# Designing a minibinder for an ARC6/PARC6 family protein

The target is an ARC6/PARC6 family protein from Romeriopsis navalis.

Target sequence: MNKATAQNVLQFWFAAKKAAFGPSHNTTKLAEILTEPRLSDWRSESIGAKQEALIIAYEHEMEVRAVEVDPDNPDQATITAFVREQRTYTKEDSPIDDRTDELVLNYSVVREAGQWKIKNW

Starting binder: MPRSAIEILLKAARGPKAARETYSGLSPEEQEAVRAALARRGDDPALLDILKEKAKDPNFDMREYILEEYEKHGKPLGFLYMLLNPH

Predicted structure:
């Protein structure tokens, strides 16, 4: 895994999250980019958001700062990235809040059947 | 005018002053709405009583509390985690 691959993984994750909490609450992309334990967590949260008629609109800025491949297992790596996430919350078609968070995150990623997935962060 | 549980929790999470003002001003109907929302996600409805008591501390940060509890347990506050900080 290199920085370009890590950027693609995180961009795919942001797109999957946008779909899961957008108007469709479509969770199918989550399984393409997440594995356990985070896959089950985020599926459950999307179901909850749909039940509450909650839509979360995301805007992301991201910079991969480091990629560290496990020297003993080339199918495991850590992505260190700066993430700025803007969230706009809409309930029953009414805007109710917005927030912006900035964090440096360490994503634990694994390669399964030739595909990198995020396990934890 | 009754507010939804989501609006109540989001407002309370803005900071210590907002938490104190929000939780001290809840109507019985609003308290029941919050308990019901917590229970729907498998969270303990008594969590509202914990948050109301903690919000009396002028330095209590609800968002940080929820993130810490989620990191410890992974599930009991999953709805609140998603609501407040879903990176």
């Amino acid at each position: 895994m290199n920085k370009a691959t890590a950027q693609n993984v995180l961009q795919f994750w942001f797109a999957a999250k946008k779909a899961a909490f957008g108007p469709s609450h479509n969770t199918t992309k989550l399984a393409e980019i997440l594995t356990e334990p985070r896959l089950s967590d985020w599926r459950s949260e999307s179901i909850g958001a749909k039940q509450e008629a909650l839509i979360i609109a995301y805007e992301h800025e991201m910079e991969v700062r480091a990629v560290e491949v496990d020297p003993d297992n080339p199918d495991q790596a850590t992505i260190t990235a700066f993430v700025r996430e803007q969230r706009t919350y809409t309930k029953e078609d009414s805007p109710i809040d917005d927030r912006t968070d900035e964090l440096v995150l360490n994503y634990s990623v694994v390669r399964e059947a030739g595909q990198w997935k995020i396990k934890n962060w | 005018m009754p507010r939804s549980a989501i609006e109540i929790l989001l407002k309370a999470a803005r900071g210590p002053k907002a938490a104190r003002e929000t939780y001290s001003g809840l109507s019985p109907e609003e308290q029941e709405a919050v308990r019901a929302a917590l229970a729907r996600r498998g969270d303990d409805p008594a969590l509202l009583d914990i948050l109301k008591e903690k919000a009396k501390d002028p330095n209590f940060d609800m968002r940080e509390y929820i993130l810490e509890e989620y990191e410890k347990h992974g599930k009991p506050l999953g709805f609140l985690y998603m609501l407040l900080n879903p990176h």

All structures and effects of sequence changes here come from computational prediction rather than measurement.

## 1. Met82 to Phe

Problem: What does changing Met82 to Phe, in the binder's sixth helix, do?

Solution: Predicted affinity is higher. Methionine rests against target Phe21 and Glu45, while phenylalanine also reaches Trp42 and Ile56. The ring probably fills this largely hydrophobic patch better. The mutant becomes the working design.

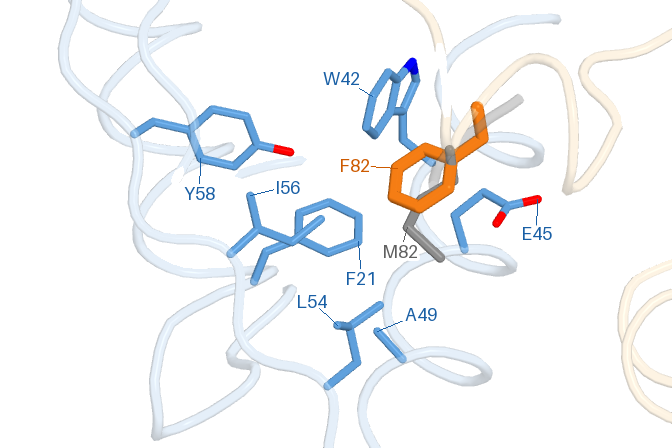
Met82 to Phe near target Phe21, Trp42, Glu45 and Ile56, with the old side chain gray, the new one orange and target residues blue. Throughout, dashed lines are the polar contacts of just the one model drawn; the text counts only contacts that most of the models share.

## 2. Gly78 to Gln, Pro86 to Gly

Problem: How does the binder fare with Gly78 to Gln in helix 6 and Pro86 to Gly in its tail?

Solution: It underperforms badly in silico. Gly78 only grazed target Glu45, while Pro86 lay against Asp101 and Leu103. The mutant cannot be placed reliably, and neither change can be singled out.

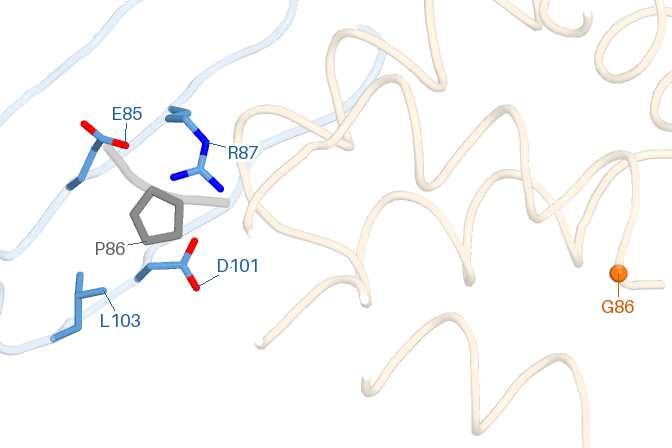
Pro86 to Gly, overlaid on the earlier pose near target Asp101 and Leu103.

## 3. His87 to Arg

Problem: What about His87 to Arg, at the binder's C-terminus?

Solution: Predicted affinity is far lower, and the binding mode becomes uncertain. Histidine nestled against target Trp42 and Trp121, with backbone hydrogen bonds to Trp13 and Lys17. A long, positive side chain may fit poorly beside those rings and the lysine.

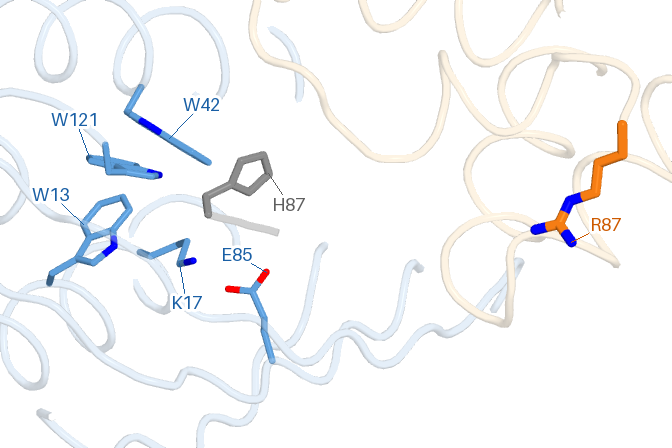
His87 to Arg, overlaid on the earlier pose near target Trp13, Lys17, Trp42 and Trp121.

## 4. Lys17 to Glu, Gly78 to Gln

Problem: What happens when the binder's Lys17 to Glu, in helix 2, accompanies Gly78 to Gln?

Solution: The mutant heavily underperforms in silico, with no dependable pose. Binder Lys17 had no consistent target partner and Gly78 hardly any, so contacts do not explain this.

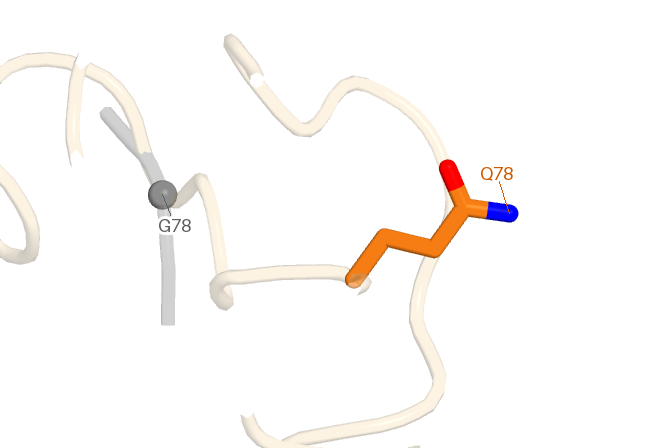
Gly78 to Gln, overlaid on the earlier pose, with no target residue near enough to draw.

## 5. Ile6 to Glu

Problem: How does Ile6 to Glu play out in the binder's first helix?

Solution: It outperforms the working design in silico and is kept. Like isoleucine, glutamate leans on target Leu54 and Lys91, but it adds a salt bridge to the lysine. That apparently outweighs any repulsion from target Glu52.

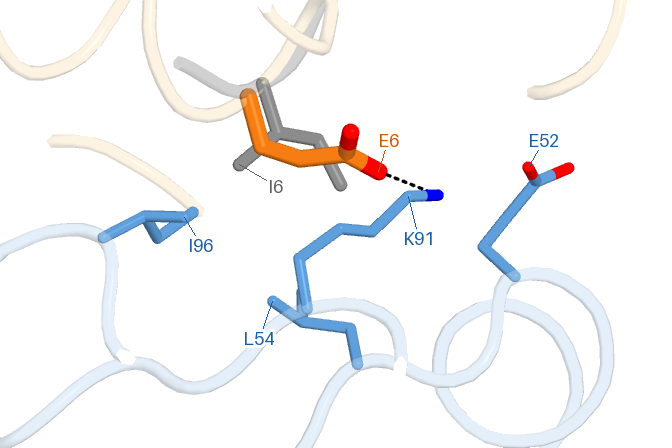
Ile6 to Glu beside target Glu52, Leu54 and Lys91.

## 6. Ser4 to Thr, Glu6 to Asp

Problem: What follows from Ser4 to Thr and Glu6 to Asp, near the binder's N-terminus?

Solution: Predicted affinity is lower. Threonine touches target Lys91 as serine did. Aspartate keeps the salt bridge but no longer packs against Leu54 or Lys91. Its shorter reach may be responsible, though the changes are not separated.

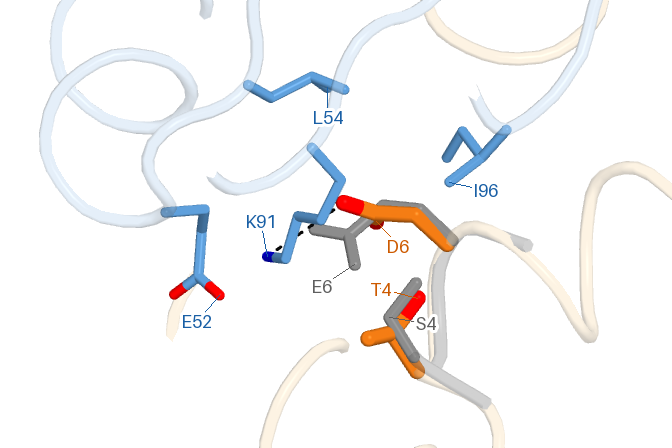
Ser4 to Thr and Glu6 to Asp near target Leu54 and Lys91.

## 7. Ala13 to Gly, Gly78 to Gln

Problem: What if Ala13 to Gly, in binder helix 1, joins Gly78 to Gln?

Solution: Predicted affinity is higher, and both changes carry forward. Position 13 only brushes target Arg99 either way. Gln78 now lies against target Asp41 and hydrogen bonds to Glu45, as suits an amide facing acids. Credit remains with the pair, since Gln78 also featured in two much weaker predictions.

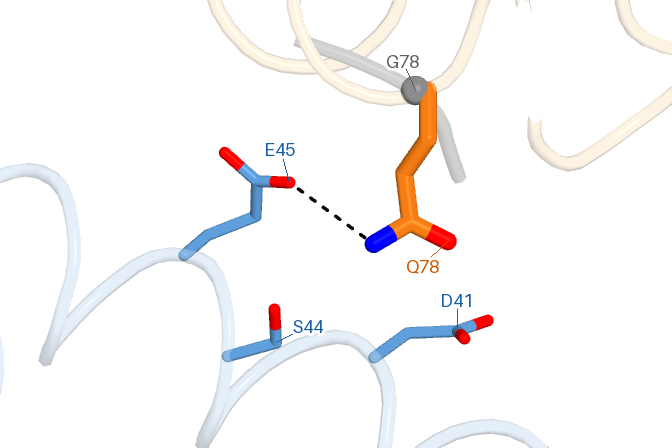
Gly78 to Gln beside target Asp41, Ser44 and Glu45.

## 8. Arg41 to Val

Problem: In binder helix 3, what is the effect of Arg41 to Val?

Solution: Predicted affinity is much lower, with no trustworthy placement. Arginine formed a salt bridge with target Glu45, hydrogen bonded to its backbone and covered Gly48. Valine's short, nonpolar side chain can supply neither polar interaction.

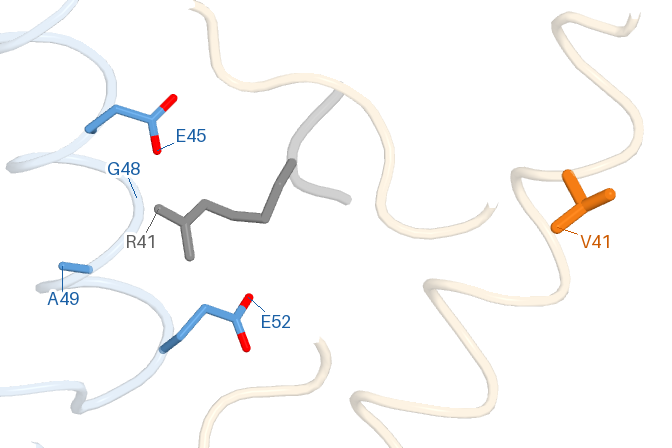
Arg41 to Val, overlaid on the earlier pose near target Glu45 and Gly48.

## 9. Leu83 to Gly

Problem: How does binder helix 6 respond to Leu83 to Gly?

Solution: This mutant underperforms sharply in silico. Leucine pressed against target Tyr89 and shared a backbone hydrogen bond with it. Glycine merely skims Arg87 and Tyr89, and binder Gln78 loses its contacts too. Leucine probably anchors this helix.

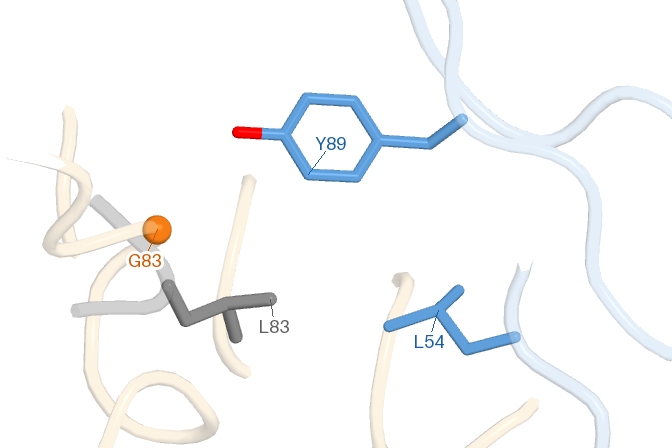
Leu83 to Gly near target Leu54 and Tyr89.

## 10. Phe82 to Asn

Problem: Where does Phe82 to Asn leave the binder?

Solution: Its predicted affinity is far lower. Asparagine retains contact with target Glu45 but gives up Phe21, Trp42 and Ile56. A small polar group likely leaves the hydrophobic patch unfilled.

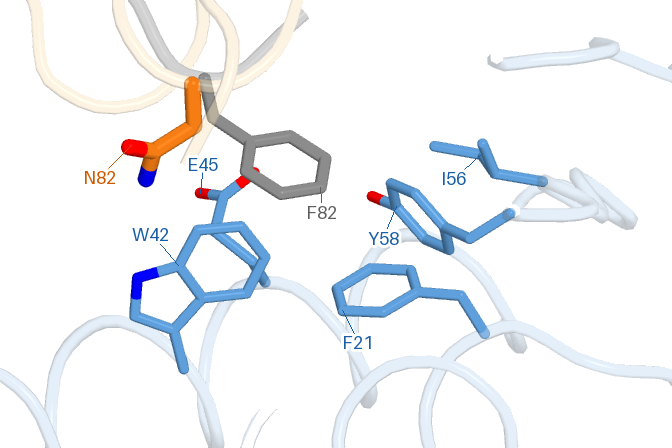
Phe82 to Asn near target Phe21, Trp42, Glu45 and Ile56.

## 11. Leu10 to Trp

Problem: What comes of Leu10 to Trp in binder helix 1?

Solution: In silico it underperforms by a wide margin, and its pose is unresolved. Leucine sat among target Tyr89, Ile96 and Asp97, with a backbone hydrogen bond to Arg99. Tryptophan may be too bulky for that space.

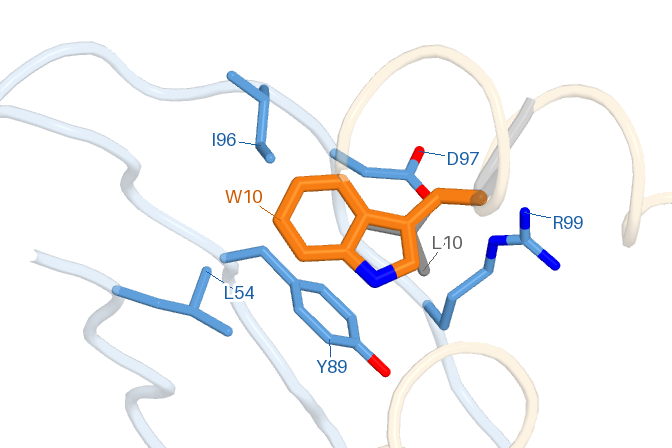
Leu10 to Trp, overlaid on the earlier pose near target Tyr89, Ile96, Asp97 and Arg99.

## 12. Phe82 to Glu

Problem: How does the binder take Phe82 to Glu?

Solution: Predicted affinity is again much lower. Glutamate still touches target Trp42 and Glu45 and gains a salt bridge to Arg38, but it loses Phe21 and Ile56 and approaches negative Asp41. The ion pair seems a poor trade for hydrophobic packing.

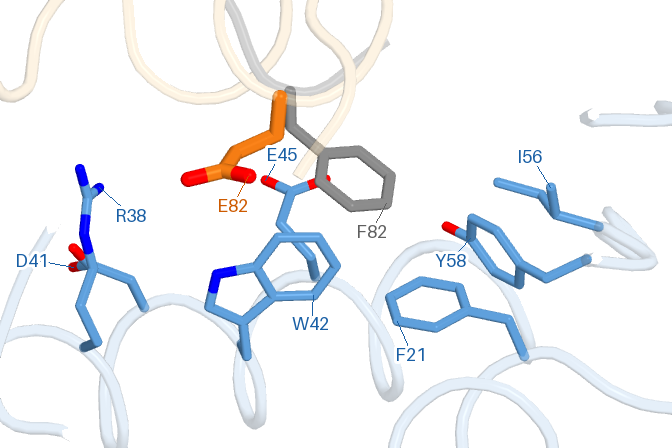
Phe82 to Glu near target Phe21, Arg38, Asp41, Trp42 and Ile56.

## 13. Arg40 to Glu, Tyr81 to Glu

Problem: What do Arg40 to Glu in binder helix 3 and Tyr81 to Glu in helix 6 do together?

Solution: The pair underperforms severely in silico. Arg40's salt bridge with target Glu52 becomes a meeting of like charges, while position 81 scarcely reaches Arg38 before or after. Repulsion is a plausible cause, but is not isolated.

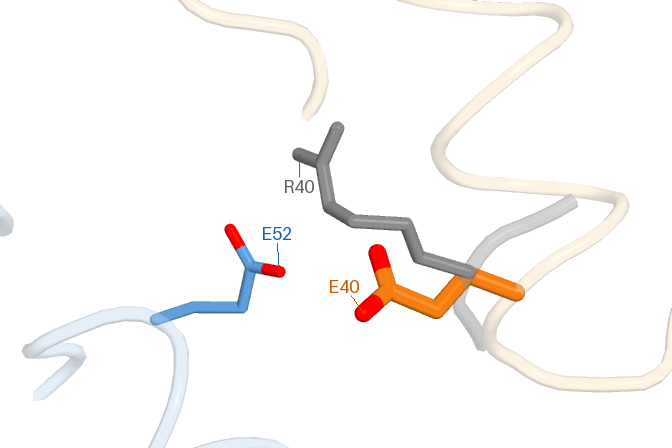
Arg40 to Glu beside target Glu52.

## 14. Pro86 to Gly

Problem: What does Pro86 to Gly do alone in the binder's tail?

Solution: Predicted affinity is about the same, so the working design keeps proline. It now lies against target Arg87, with a backbone hydrogen bond to Tyr58, whereas glycine makes only glancing contacts. This mutant contains both changes from mutant 2, suggesting that their effect depends on the surrounding sequence.

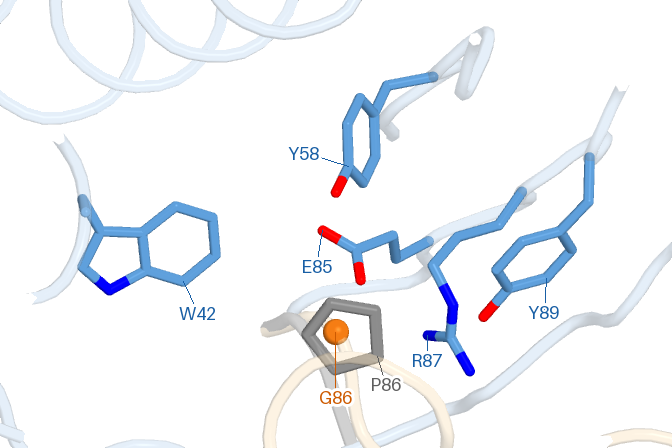
Pro86 to Gly near target Trp42, Tyr58, Glu85 and Arg87.

## 15. Arg41 to Ser

Problem: What is the result of the binder change Arg41 to Ser?

Solution: A far lower predicted affinity. Serine hardly reaches target Glu45, losing arginine's salt bridge and hydrogen bond, and binder Gln78 loses its bond to that glutamate. Together with valine, this suggests the position needs length and positive charge.

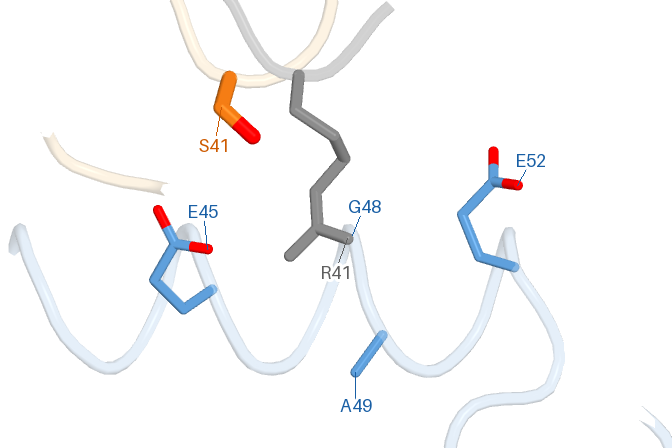
Arg41 to Ser near target Glu45 and Gly48.

## 16. Glu6 to Gln

Problem: How does Glu6 to Gln affect the binder?

Solution: The mutant greatly underperforms in silico. Glutamine still touches target Lys91 but loses the salt bridge and the Leu54 contact. Since the two side chains are similar in size, charge probably matters here.

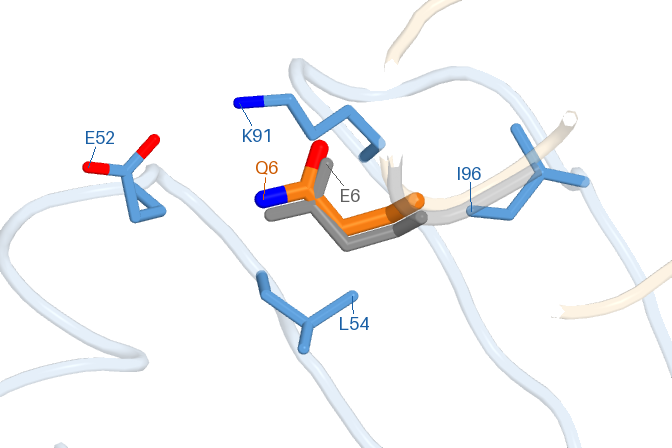
Glu6 to Gln near target Glu52, Leu54 and Lys91.

## What this target wants

The best design is mutant 7, which carries Ile6 to Glu, Ala13 to Gly, Gly78 to Gln and Met82 to Phe. It far outperforms the start in silico, with a confidently modelled interface.

Final binder: MPRSAEEILLKAGRGPKAARETYSGLSPEEQEAVRAALARRGDDPALLDILKEKAKDPNFDMREYILEEYEKHGKPLQFLYFLLNPH

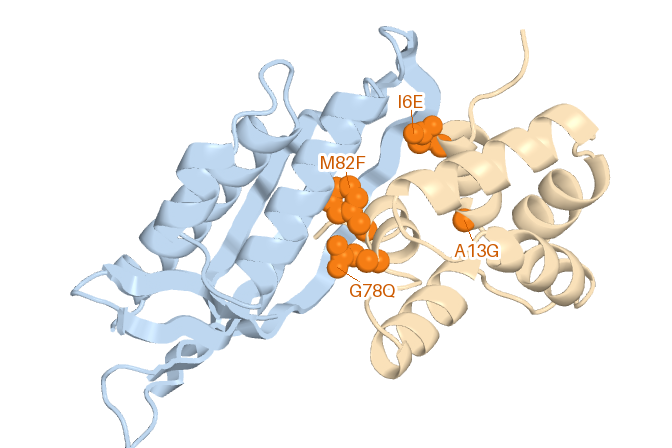
The final complex, with the target pale blue, the binder pale orange and changed side chains as orange spheres.

The predictions favor well-fitted hydrophobic anchors: an aromatic ring at binder position 82 against target Phe21, Trp42 and Ile56, and leucines at 10 and 83 against target Tyr89.

Around these, they favor long, complementary polar side chains. Binder Glu6 pairs with target Lys91, and binder Arg41 with target Glu45. Binder Arg40, facing target Glu52, and Gln78, facing Asp41 and Glu45, fit this pattern, though neither was changed alone. In the tail, position 86 tolerates glycine in the final design, while histidine is preferred to arginine at 87.

The predictions argue against polar replacements at 82, extra bulk at 10, removing the side chain at 83, short neutral residues at 41 and glutamine at 6.